The target is the small subunit of molybdopterin synthase from Nitrososphaeria.

Target sequence: MTSQLMPKIRVTVLYFAQIHETTRKKQETMELSTNTSIKDLVSIILTRYPNIKNIKNVKISVNYHIVNSNSNPILKNDDEVALLPPISGG

Starting nanobody, numbered sequentially along the chain: QVQLVESGGGLVQAGGSLRLSCAASGFTISDYIMAWFRRAPGKEREFVAAISVSKGITFYTDSVKGRFTISRDHAKNTVSLQMNSLRPEDTAVYYCATLDMETYDRYWGQGTRVTVSA

Predicted starting complex, target first:
């Protein structure tokens, strides 16, 4: 039979500062396909929440580790992804 | 010059189906997230579904999971929304939308009306 359940992962997205204010959520759980990368997730979030601004300056962490801007890892089940807007300061 | 044109809306009875289409011009959808939003009378526009055109990754708002399917057609430069098991609360104007990830410009279609009668 050709119909199969697509593998899914569940991740938690954490929203900080103005991103939290724009989404009106501190966090949410998202069900995604197993081949979803960080860049895919960020694009999904930005599409879903059209009022989020200034995203080229947002840093991303996965499980408390900042993701290098040149890196695009594939998400795993139970990953925690934080959207961290820039920190002001000298 | 960038244009999104929705079609396929209409009147349908509860439990019925409709298929919406969004034709894009002025750009190739291949590297974009394409999305559907809807606005019910007296409500704010809300997210319905999206697809990563290059990878086929989809996600849906909870109220439509299992009933709506978003799909893409690279050759026709279109995305579609198959809406099954329609309910009166699905009544809305449906908009196609996208975000340019290089400029962060957002583009919206003019909308197509869907009415689901009890």
């Amino acid at each position: 039979m050709t119909s199969q359940l697509m593998p899914k992962i569940r991740v938690t997205v954490l929203y900080f500062a103005q991103i939290h204010e724009t989404t009106r959520k501190k966090q949410e759980t998202m069900e995604l396909s197993t081949n979803t990368s960080i860049k895919d997730l960020v694009s999904i979030i930005l599409t879903r929440y059209p009022n989020i601004k200034n995203i080229k300056n947002v840093k991303i962490s996965v499980n408390y580790h900042i993701v290098n801007s040149n890196s695009n890892p594939i998400l795993k089940n139970d990953d925690e992804v934080a959207l961290l807007p820039p920190i002001s300061g000298g | 010059q960038v244009q999104l044109v929705e079609s396929g809306g209409g009147l349908v009875q509860a439990g019925g189906s409709l298929r919406l289409s969004c034709a894009a011009s002025g750009f190739t959808i291949s590297d974009y997230i394409m999305a559907w939003f809807r606005r019910a009378p007296g409500k704010e526009r809300e997210f319905v579904a999206a697809i990563s055109v290059s990878k086929g990754i989809t996600f849906y708002t909870d109220s439509v999971k299992g009933r709506f399917t978003i799909s893409r057609d690279h050759a026709k430069n279109t995305v579609s929304l198959q809406m099954n098991s329609l309910r009166p609360e699905d009544t809305a104007v449906y908009y196609c939308a996208t975000l340019d990830m290089e400029t962060y410009d957002r583009y919206w279609g003019q909308g197509t009306r869907v009415t689901v009668s009890a």

All structures and effects on binding described here are computed predictions, and none has been measured in a laboratory.

The first step is I57F, in the binder's CDR2, where the isoleucine rests against target T36 and D40. By the model, the mutant is about as likely to bind as the start, which remains the working design. F57 keeps D40 but loses T36, and binder Y104 picks up target L46. The larger ring seems to add nothing overall.

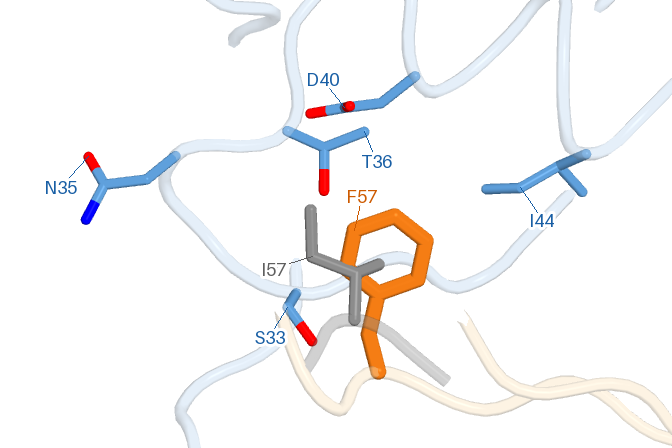
I57F beside target T36, D40 and I44, with the old side chain in gray, the new one in orange and target residues in blue. The close-ups each come from a single predicted structure, whose polar contacts are dashed; a bond that most other predictions lack is treated as absent in the text.

R106E changes a CDR3 arginine that lies against target P50 and hydrogen-bonds to the backbone of L46 and P50. Predicted binding becomes far less likely. The model cannot place this binder reliably, so there are no new contacts to read. Arginine probably suits the backbone carbonyls exposed where the target helix ends, whereas a negative charge would be repelled there.

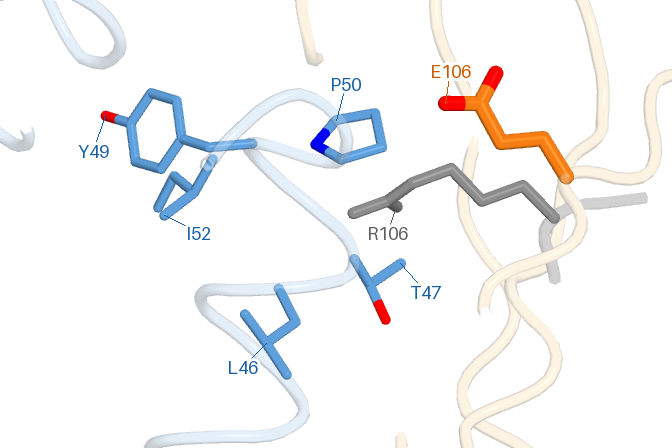
R106E with target L46, Y49 and P50.

Y104R replaces a CDR3 tyrosine that touches target I55 and K56. The modelled chance of binding hardly moves, and the tyrosine stays. R104 keeps both partners, reaches target L46 and hydrogen-bonds to the I55 backbone. These added contacts may be offset by the cost of ordering a flexible, charged side chain.

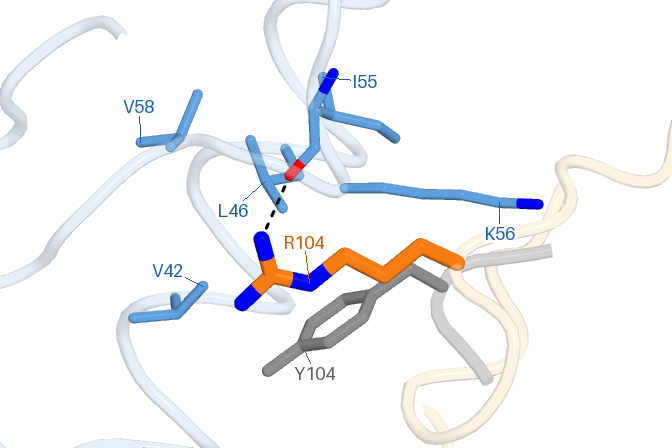
Y104R near target L46, I55 and K56, with the old binder superimposed on the new pose.

R106T puts threonine in place of the arginine that bonds to the backbone of target L46 and P50. The model finds this variant far less likely to bind and settles on no dependable pose. Threonine can donate a hydrogen bond, but it is probably too short to reach that backbone or cover P50.

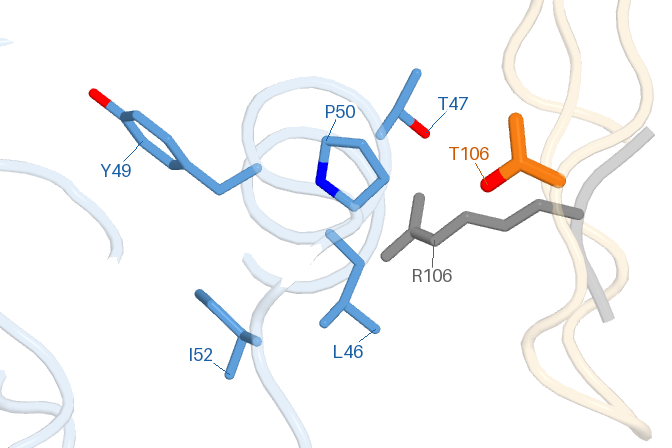
R106T with target L46, T47 and P50.

In CDR1, I33D replaces an isoleucine lying on S43 and T47 of the target helix. Binding is much less likely by the model, and the binder's placement becomes uncertain. A plausible cause is that aspartate must shed water against the helix with no positive target partner to compensate.

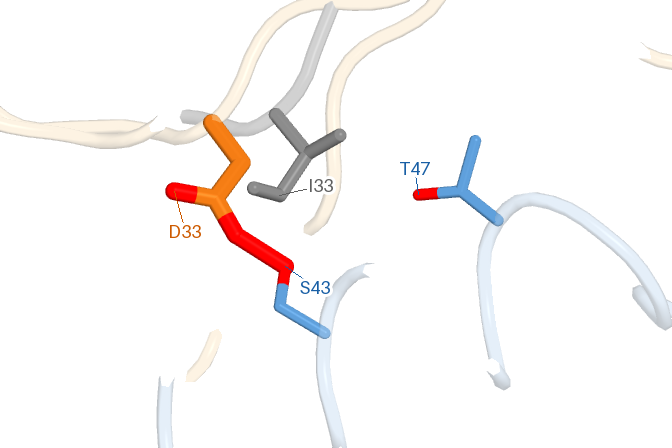
I33D facing target S43 and T47.

R106Q offers a neutral amide where the arginine meets target L46 and P50. The mutant is predicted to be less likely to bind than the working design, and no trustworthy pose emerges. Glutamine has hydrogen-bond donors, but perhaps lacks the reach and broad, flat end that this site favors.

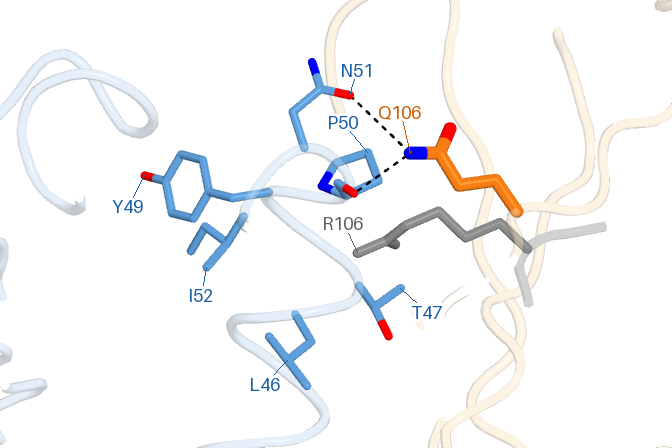
R106Q with target L46, P50 and N51.

I57H returns to the CDR2 isoleucine that contacts target T36 and D40. The model sees about the same likelihood of binding, so the mutation is not kept. H57 instead touches and hydrogen-bonds to target S33, while binder K55 loses its contact and salt bridge with target D40. The gain and loss may cancel.

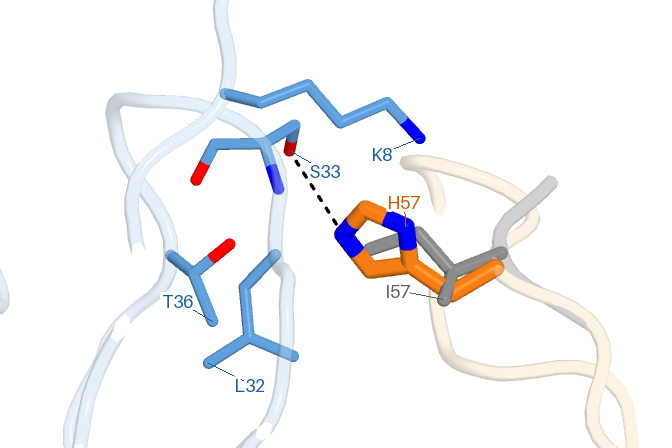
I57H near target L32, S33 and T36, with the old binder superimposed on the new pose.

R106I swaps the arginine at target L46 and P50 for a branched hydrocarbon. This lowers the predicted likelihood of binding and leaves the complex poorly defined. The isoleucine side chain cannot hydrogen-bond to the backbone, and its shape apparently offers too little in exchange.

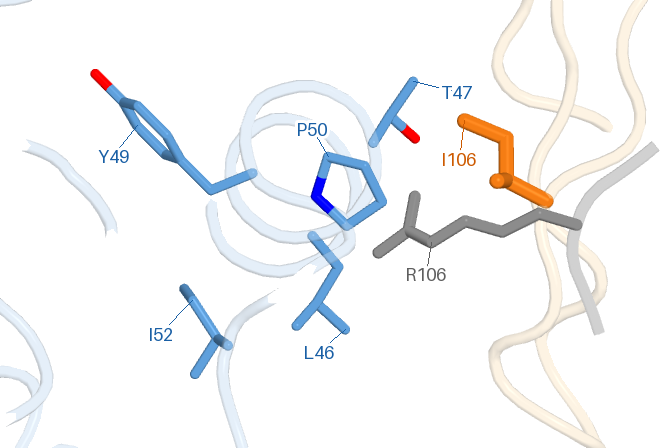
R106I with target L46, P50 and I52.

M101I alters a CDR3 methionine that leans on target S43 and L46. The result is less likely to bind, by the model. No reliable pose is available to explain why, though the shorter, branched isoleucine may fit the helix less well than a flexible methionine.

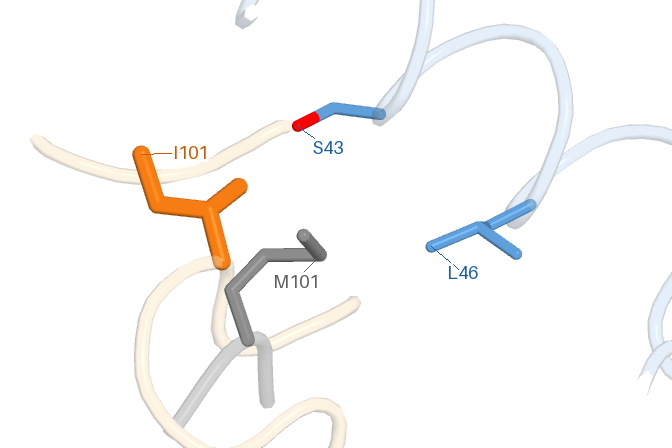
M101I beside target S43 and L46.

R106F brings an aromatic ring to the position where arginine bonds to the backbone of target L46 and P50. Predicted binding is about as likely as before, and the working design keeps arginine. F106 makes no such bonds but sits against target T47 and P50, while binder Y104 gains target L46. A flat ring against proline can apparently make up for the lost hydrogen bonds.

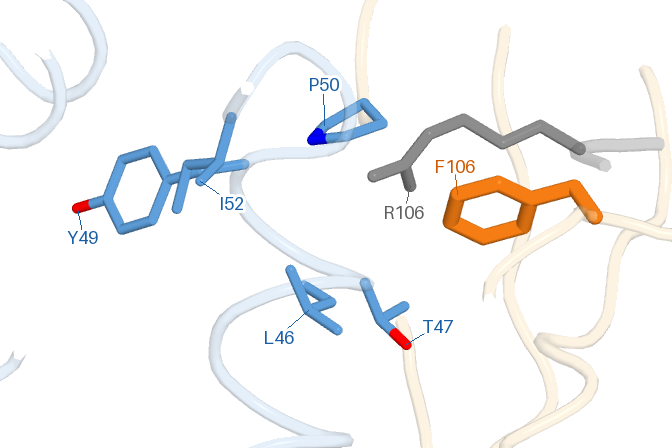
R106F with target L46, T47 and P50.

I33T replaces the CDR1 isoleucine on target S43 and T47 with a smaller residue bearing a hydroxyl. By the model, this variant is more likely to bind, and it becomes the working design. T33 keeps both contacts, adds target I44 and hydrogen-bonds to S43. Binder L99 also gains target I55, although binder K55 lets go of target D40. Threonine likely helps by retaining a branched shape while giving the serine an uncharged polar partner.

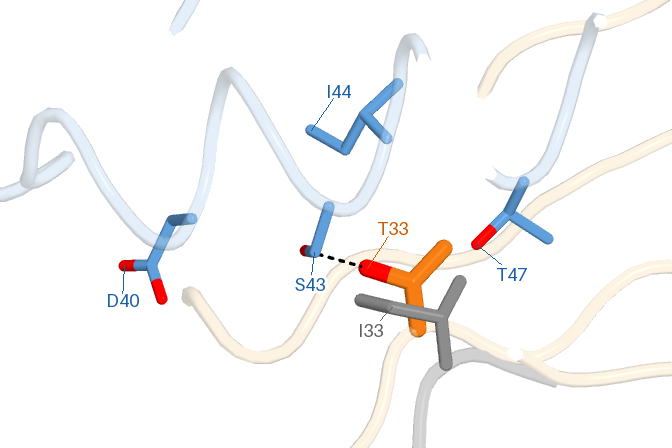
I33T facing target S43, I44 and T47.

With T33 in place, Y104Q changes the tyrosine that rests on target I55 and K56. The predicted chance of binding rises, and the mutation is carried forward. Q104 touches target N54, I55 and K56 and hydrogen-bonds to the I55 backbone. Binder E102 gains a backbone hydrogen bond to target K56, binder A50 meets target I44, and binder F59 leaves target L32. Arginine made the same I55 bond without benefit in the starting design, so the gain may come from how glutamine lets the loop settle.

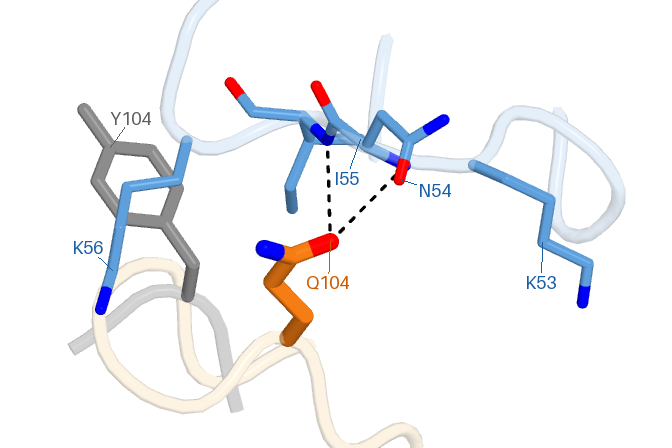
Y104Q beside target N54, I55 and K56.

F59I removes a CDR2 ring that spans target M30, I44 and R48. The model rates the mutant less likely to bind, so phenylalanine stays. I59 touches the same residues and binder M101 gains target S43, but binder S52 loses its contacts with target D40 and I44, including a hydrogen bond to D40. The ring may help seat the rest of CDR2.

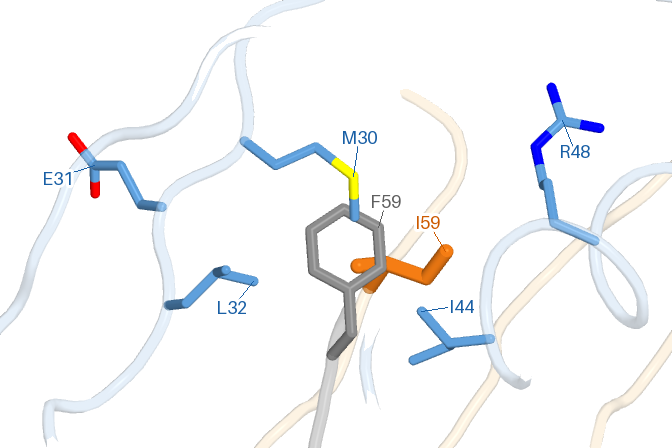
F59I among target M30, I44 and R48.

R106I is now tried alongside T33 and Q104, where the arginine covers target P50 and bonds to the backbone of L46, P50 and I52. Binding is predicted to be far less likely than for the working design, with no convincing pose. The gains elsewhere do not appear to make this position dispensable.

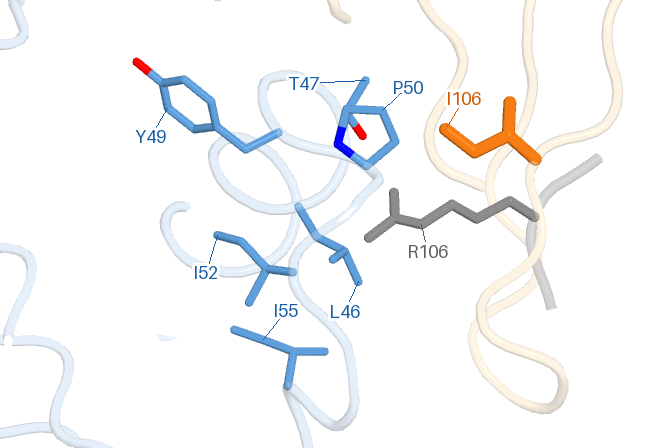
R106I with target L46, P50, I52 and I55.

R106L substitutes leucine for the same arginine at target L46, P50 and I52. The modelled likelihood of binding drops sharply, and the pose is unresolved. Set beside the earlier phenylalanine, this suggests that hydrophobicity alone is insufficient and that a large, flat group matters.

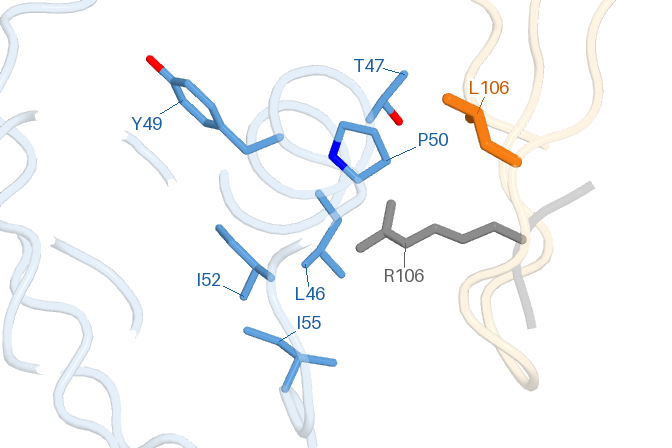
R106L with target L46, Y49, P50 and I52.

S52R lengthens a CDR2 serine that touches target D40 and I44 and hydrogen-bonds to D40. The model judges the mutant more likely to bind, and it becomes the working design. R52 keeps both partners, forms a salt bridge with D40, and contacts and hydrogen-bonds to target S43. Binder K55 regains its D40 salt bridge and bonds to the backbone of target N35. Pairing positive charge with the aspartate seems to outweigh the losses: binder A50 and F59 leave target I44, and binder S54 no longer bonds to D40.

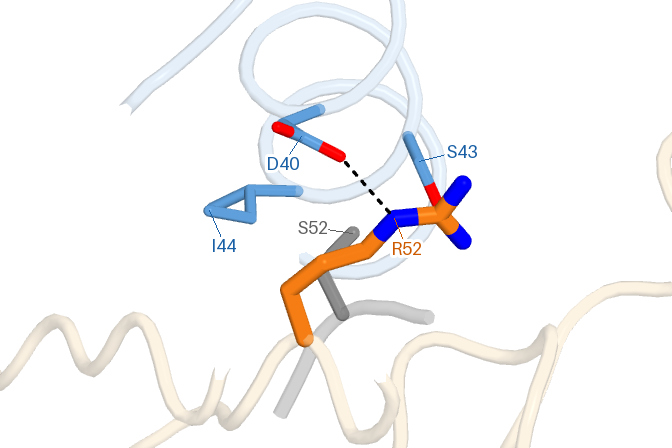
S52R facing target D40, S43 and I44.

T33Y places a large aromatic residue where threonine hydrogen-bonds to target S43 and touches I44 and T47. By the model, binding is far less likely, and the binder has no well-defined position. Tyrosine also has a hydroxyl, but its ring is probably too bulky for the space against the helix.

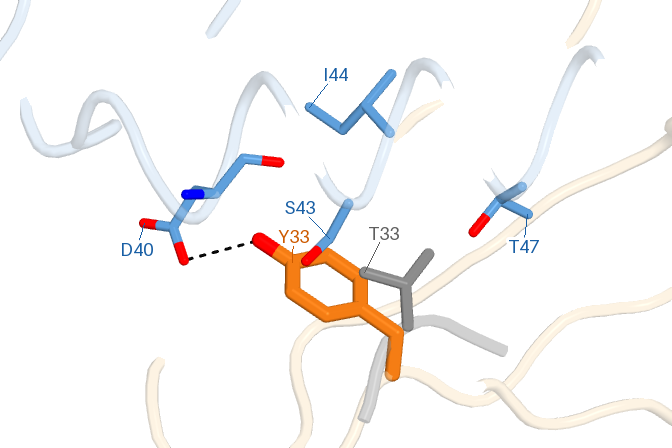
T33Y facing target S43, I44 and T47.

K55S shortens the CDR2 lysine that forms a salt bridge with target D40 and bonds to the N35 backbone. This variant comes out less likely to bind in the prediction, and lysine is retained. S55 only grazes D40, while binder R52 loses target I44 and binder F59 loses target L32. Earlier steps lost the salt bridge without a net penalty, so the lysine's value may depend on the loop's arrangement once R52 is present.

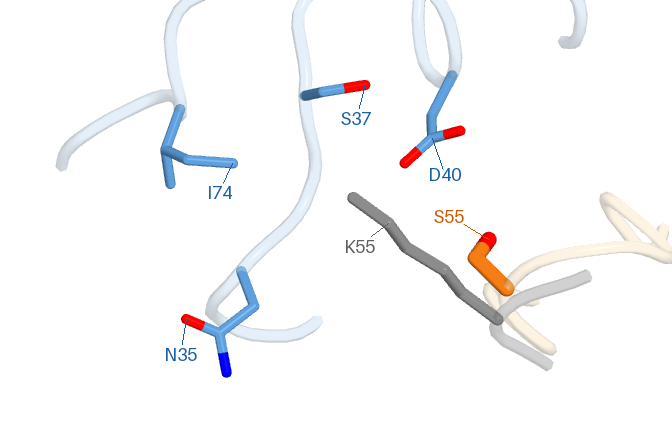
K55S near target N35, S37 and D40.

The best design overall is I33T+S52R+Y104Q. By the model, it is far more likely to bind than the start, and its interface is predicted with confidence.

Final sequence: QVQLVESGGGLVQAGGSLRLSCAASGFTISDYTMAWFRRAPGKEREFVAAIRVSKGITFYTDSVKGRFTISRDHAKNTVSLQMNSLRPEDTAVYYCATLDMETQDRYWGQGTRVTVSA

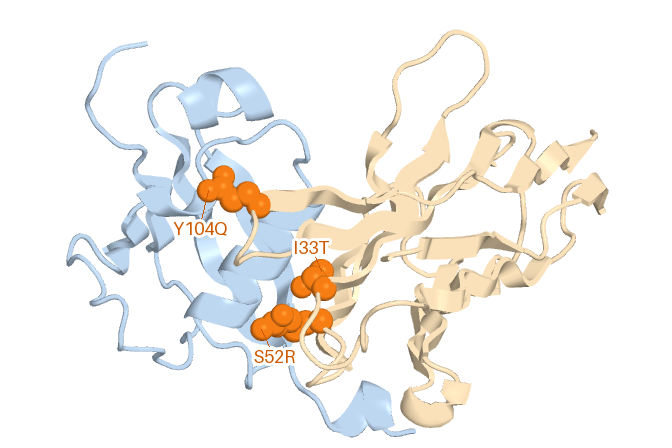
The whole final complex, with the target in pale blue, the binder in pale orange and the side chains of I33T+S52R+Y104Q as orange spheres.

The predictions favor a binder that covers the target helix from D40 to R48 and supplies polar partners at both ends. Near target D40, they favor long, positive side chains, binder R52 and K55. Against target S43, I44 and T47, binder position 33 does best with a small, neutral hydrogen-bonding residue, threonine. Where the helix ends, binder R106 bonds to the backbone of target L46, Y49, P50 and I52, and only phenylalanine, tried in the starting design, matches it. Just beyond, glutamine is preferred at binder position 104, bonding to the backbone of target I55.

Hydrophobic binder residues complete the predicted interface: F59 lies on target M30, L32 and R48, L99 and M101 on target L46, and the framework rings F37, F47 and W108 around target R48 and P50. Binder position 57 tolerates phenylalanine or histidine without benefit. The predictions argue against aspartate or tyrosine at binder position 33, against acidic, smaller polar or aliphatic residues at 106, against isoleucine at 59 or 101, and against shortening K55 to serine once R52 is in place.